Interviewer: The target is a CdiI immunity protein domain-containing protein from Pseudomonadota.

Target sequence, its residues written without a prefix: MDLIFTKDFFQSGSNRFGVLFHESSGYENFGWLADFLMDDGGVGVKHLLEMSETLLKEILEEVPNGSEVEQYREHFGVIVGKEMTKIDSLLTDEIVVVMPTEIVIKKLKECIEFIKNNYADEL

Starting antibody Fv, with heavy (H:) and light (L:) chains each numbered sequentially: VH: QVQLVQSGAEVKKPGSSVKVSCKASGYTFDFDSINWVRQAPGQGLEYLGIILPSEDITNYNEKFKGRVTITADKSTSTAYMELSSLRSEDTAVYYCARLTRDRDFDRINPDVWGQGTMVTVSS VL: DVVMTQSPLSLPVTLGQPASISCRSSQSIPNKSGIVGLYWFQQRPGQSPRRLIYQASYRDSGVPDRFSGSGSGTDFTLKISRVEAEDVGVYYCMQNWRKTTTFGQGTKLEIK

Every structure and outcome here is a computed prediction, not a laboratory measurement.

What is the net effect of H:T28D+H:I57Y on binding?

Designer: A predicted loss, so the start stays. H:T28 rests against F10, and H:I57 against W32, L91 and T92. The edited design has no reliable pose. A charge and a bulky ring may suit these largely hydrophobic spots poorly, but their effects can't be separated.

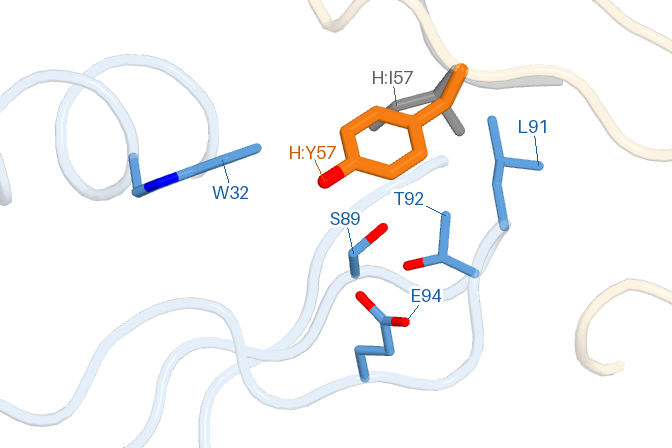
H:I57Y overlaid on the earlier pose near W32, L91 and T92, with the old side chain gray, the new one orange and target residues blue. These views use one predicted model apiece and draw its polar contacts as dashes; the discussion ignores those that don't recur across predictions.

Interviewer: True or false: with H:D102Y+H:R103Y+H:I108D, the antibody no longer binds as well as the start.

Designer: False; it is predicted to bind better, and becomes the best design so far. In CDR-H3, H:R103 lies against R16 and hydrogen-bonds to the M38 backbone, whereas H:Y103 only grazes R16, D40 and G42. H:Y102 adds a light touch on R16, and neither residue at H:108 makes steady contact. Elsewhere, L:Y39 gains a hydrogen bond to E74, while bonds to H75 and E58 disappear. These contacts don't clearly explain the gain.

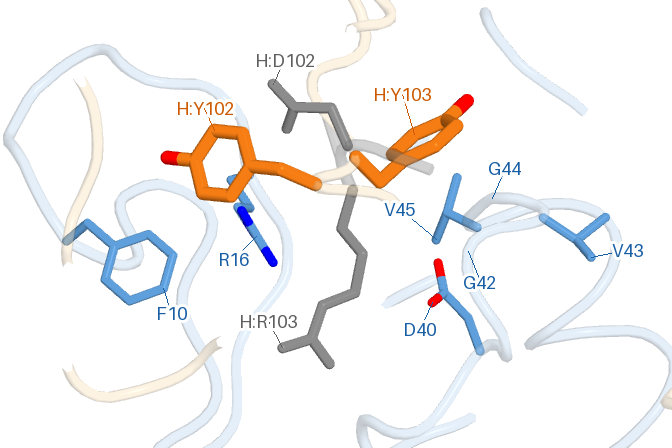
H:D102Y+H:R103Y near R16, D40 and G42.

Interviewer: Would H:Y103D+H:F105N+L:R98Y be worth keeping?

Designer: No, predicted binding declines sharply, with no dependable pose. H:Y103 makes only light contact and H:F105 nothing steady, but L:R98 in CDR-L3 forms salt bridges with D88 and D93. Tyrosine can't replace that charge, and H:D103 may also be repelled by D40.

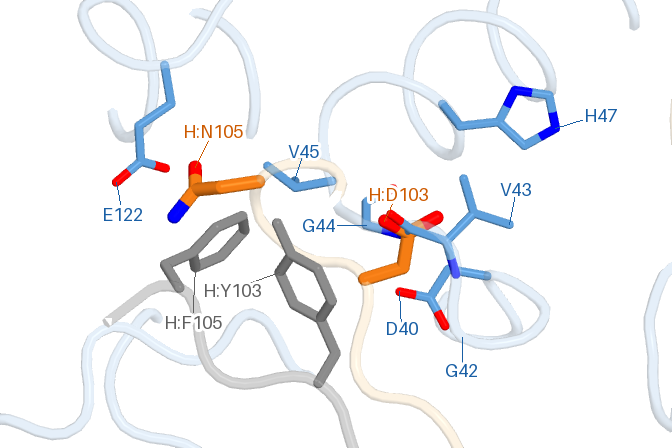
H:Y103D+H:F105N overlaid on the earlier pose near D40, V43 and V45.

Interviewer: What does H:T100S+L:I35R do to binding overall?

Designer: The prediction is a net loss. H:T100 sits against E74 and hydrogen-bonds to H75, while serine merely brushes G41, G42 and E74. L:I35 in CDR-L1 nestles against M51, R73 and E74, while arginine skims H47 and M51. Looser packing at both sites may outweigh the salt bridges gained elsewhere with R16 and E70.

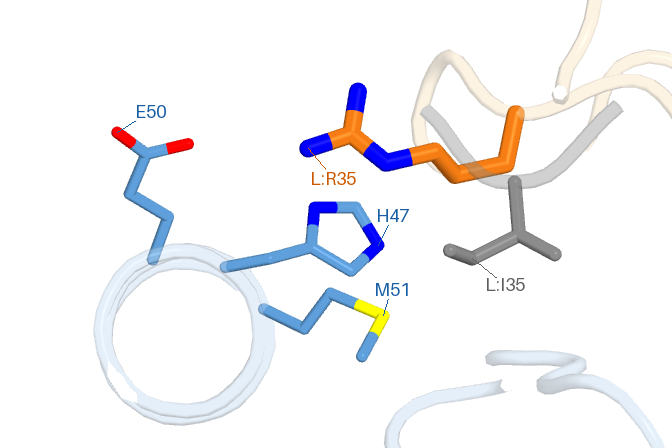
L:I35R near H47, E50 and M51, with the earlier binder overlaid on the new pose.

Interviewer: True or false: H:L52I+H:R101K+L:K32V binds less well than the best design so far.

Designer: True, as modelled. Either residue at H:52 contacts L91. However, H:K101 lacks arginine's hydrogen bond to the G42 backbone, and L:V32 trades a salt bridge with E58 for contact with Y72. Either lost polar interaction could be responsible.

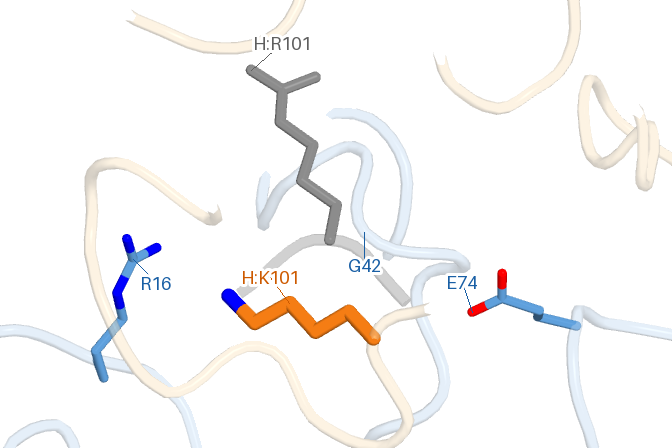
H:R101K near R16, G42 and E74.

Interviewer: If H:E55L+H:Y103Q+H:F105N were adopted, would it be worth keeping?

Designer: Not especially; predicted binding barely changes, so it isn't carried forward. H:L55 in CDR-H2 keeps the W32 contact and removes a negative charge near D35. H:Q103 hydrogen-bonds to R16, and H:N105 reaches V45. Those gains may be offset as L:Y39 loses its bond to E74 and L:W97 leaves L90.

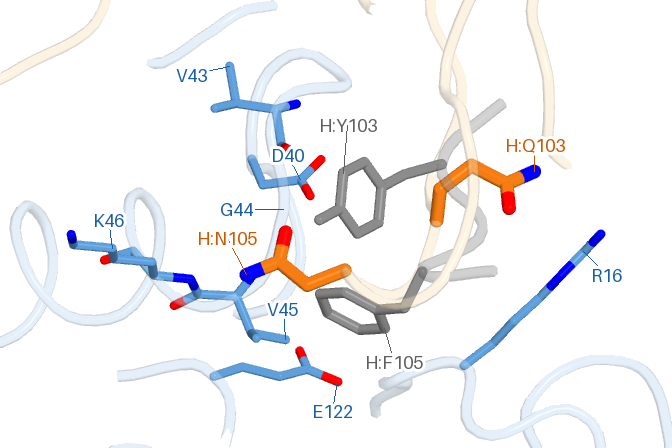
H:Y103Q+H:F105N near R16, D40 and V45.

Interviewer: What is the net effect of H:E55I alone?

Designer: A loss in predicted binding. Isoleucine keeps the W32 contact, adds F76 and removes the like charge beside D35, which looks attractive locally. Yet H:R101 loses its packing against G42, and L:W97 against L90. The branched side chain may shift how the antibody sits, so relieving a repulsion is no guarantee of a gain.

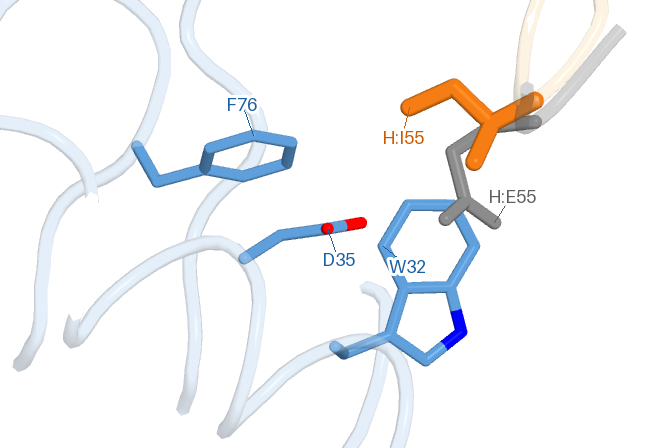
H:E55I near W32, D35 and F76.

Interviewer: True or false: H:S33Y+H:T100S+L:Y58T weakens binding.

Designer: True, it is predicted to bind far less well, and no pose is trustworthy. The small H:S33 in CDR-H1 just reaches H75, so tyrosine may crowd that spot. The other edits alter the residues that contact E74, H75 and V43. H:T100S now appears in two poorer designs, though never alone.

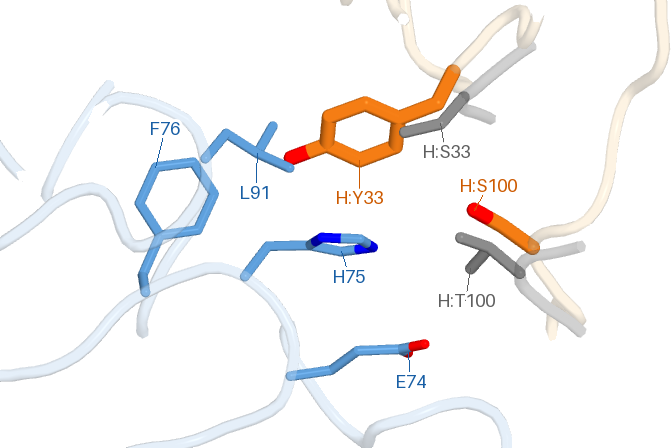
H:S33Y+H:T100S near E74, H75, F76 and L91.

Interviewer: Is H:F105Y+L:Q55R worth adopting?

Designer: No, computed binding falls steeply, leaving the pose uncertain. H:F105 has no steady contact to lose, but L:Q55 in CDR-L2 hydrogen-bonds to the G41 backbone. A longer, charged arginine may not fit against that loop, although the tyrosine could also contribute.

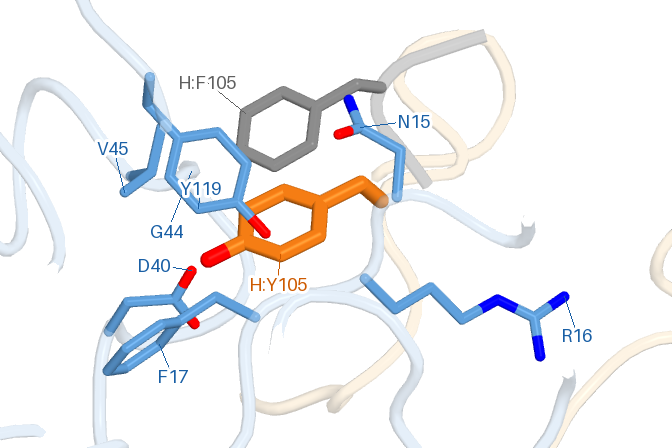
H:F105Y near N15, R16, V45 and Y119.

Interviewer: What is the net result of H:F31Y+H:E55R+H:I57V?

Designer: Essentially no predicted effect, so the best design so far stands. H:Y31 adds F9 to the existing F10 contact, and H:R55 turns the like-charge pairing with D35 into a salt bridge. The shorter H:V57 keeps L91 and T92 but loses W32, and H:R101 no longer presses against G42. The gains and losses plausibly cancel.

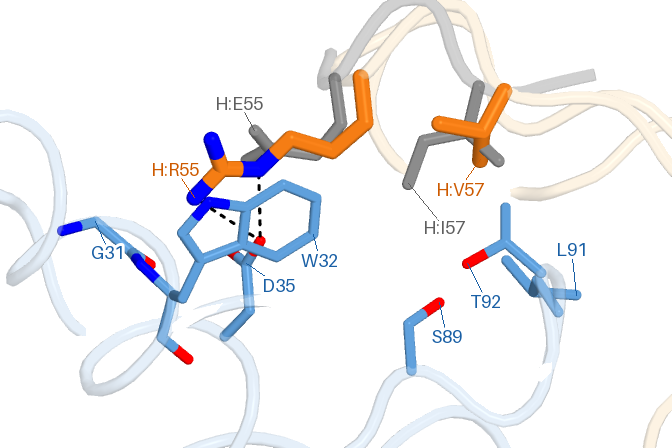
H:E55R+H:I57V near W32, D35, L91 and T92.

Interviewer: True or false: with H:N59P+H:Y103A+L:Q55L, the antibody no longer binds as well.

Designer: True; predicted binding is much weaker, without a credible pose. H:N59 hydrogen-bonds to the backbone of L91, and L:Q55 to that of G41. Proline and leucine side chains can make neither bond, and alanine removes the lightly contacting H:Y103 ring. Both designs that replace L:Q55 fare badly, which suggests it matters without isolating it.

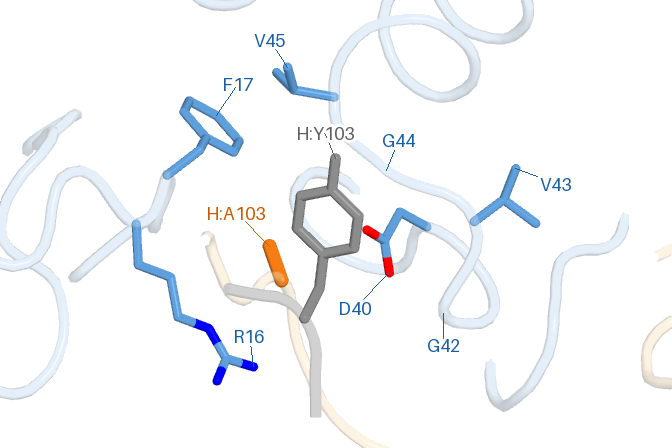
H:Y103A overlaid on the earlier pose near R16, D40 and G42.

Interviewer: Would H:F105P+H:R107G be worth keeping?

Designer: Yes, predicted binding improves, making this the best design so far. Neither old residue holds a steady contact, whereas H:P105 settles against N15 and R16. H:G107 makes no lasting contact either. Nearby, H:R101 gains a backbone-to-backbone hydrogen bond with G42, and H:Y102 reaches M38. Rigid proline and flexible glycine may together let CDR-H3 take a better-fitting shape.

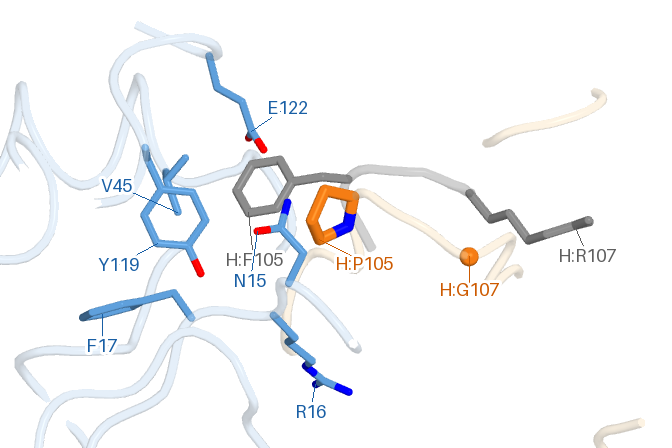
H:F105P+H:R107G near N15, R16, Y119 and E122.

Interviewer: What is the net effect of L:Y54G?

Designer: A predicted gain, and it is carried forward. This framework tyrosine lies against G42 and V43 and hydrogen-bonds to the G42 backbone, while glycine hardly reaches V43. Elsewhere, H:T100 gains a hydrogen bond to E74, L:S33 gains one to Q71, and H:I57 meets T92, though other contacts go, including the H:R101 backbone bond to G42. Removing the ring may let the surrounding loops seat better.

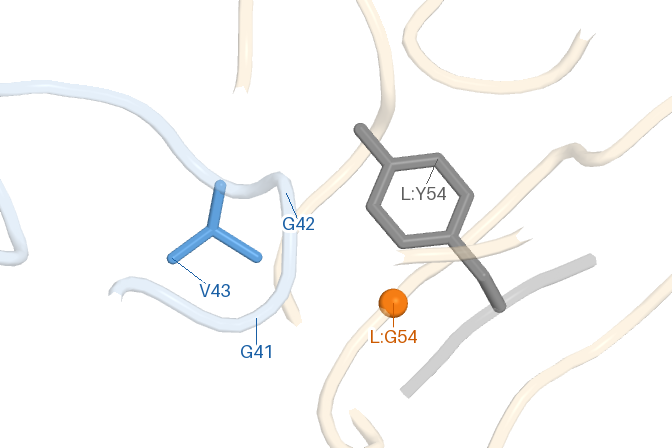
L:Y54G near G41, G42 and V43.

Interviewer: True or false: H:Y102G+L:K32R binds less well than the best design so far.

Designer: True, by prediction. H:Y102 grazes R16, D40 and G42, and glycine retains only the touch on D40. L:K32 forms a salt bridge with E70 in the best design so far, whereas arginine only brushes E58. Keeping the charge doesn't keep the bridge, and glycine may also loosen CDR-H3.

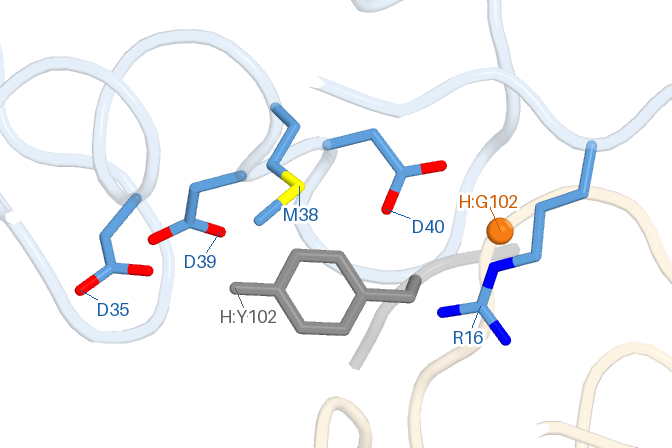
H:Y102G near R16, M38 and D40.

Interviewer: If H:Y102F+H:D104S were adopted, would it help?

Designer: No, modelled binding declines. H:F102 goes from tyrosine's light touches to packing against D35, M38, D39, H75 and F76. H:D104 only grazes S14, while H:S104 and H:F102 both bond to D40 through their backbones. However, H:I57 loses T92 and H:N59 loses its packing with L91. Drawing CDR-H3 inward may cost CDR-H2 its fit, but the contacts don't settle the cause.

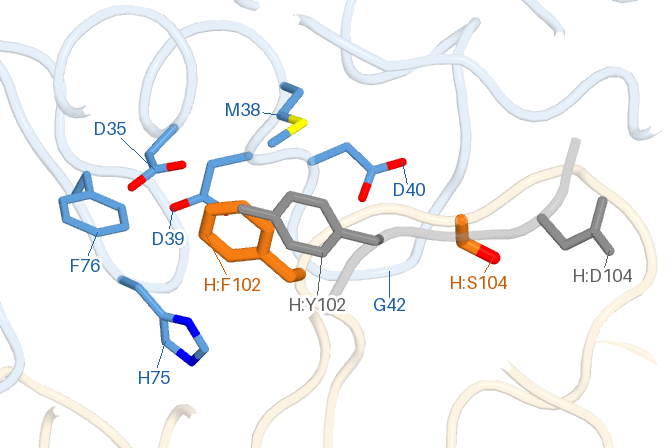
H:Y102F+H:D104S near D35, M38, D40, H75 and F76.

Interviewer: Which design is best overall?

Designer: The one carrying H:D102Y+H:R103Y+H:F105P+H:R107G+H:I108D+L:Y54G. It is predicted to bind far better than the start, with a confidently modelled interface.

Its sequence is: VH: QVQLVQSGAEVKKPGSSVKVSCKASGYTFDFDSINWVRQAPGQGLEYLGIILPSEDITNYNEKFKGRVTITADKSTSTAYMELSSLRSEDTAVYYCARLTRYYDPDGDNPDVWGQGTMVTVSS VL: DVVMTQSPLSLPVTLGQPASISCRSSQSIPNKSGIVGLYWFQQRPGQSPRRLIGQASYRDSGVPDRFSGSGSGTDFTLKISRVEAEDVGVYYCMQNWRKTTTFGQGTKLEIK

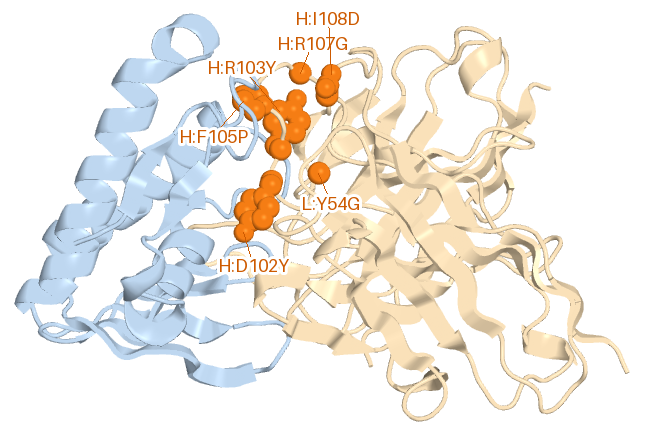
The whole final complex, with the target pale blue, the binder pale orange and side chains that differ from the start as orange spheres.

Interviewer: What does this target want from a binder?

Designer: The predictions favor nonpolar packing in two places: H:T28 and H:F31 on the F9 and F10 patch, and H:I50, H:L52 and H:I57 across W32, F76 and L91. They also favor positive side chains facing acidic ones, with L:R98 at D88 and D93, L:K32 at E70 and H:R101 at D35, while the acidic H:D32 pairs with R16.

Along the target loop from D40 to V43, they favor hydrogen bonds to the backbone from L:Q55, L:R51 and H:T100, with glycine leaving room at L:54. H:T100 and L:I35 fit closely around E74, and CDR-H3 places a tyrosine at H:103 against V43 and G44 and a proline at H:105 against N15 and R16.

They disfavor isoleucine at H:55, and designs that put charge at H:28 or L:35, add bulk at H:33 or H:57, or replace L:Q55 or L:R98, although those latter warnings rest on combined edits. Extra contacts at one residue don't reliably improve predicted binding when the rest of the interface loses its fit.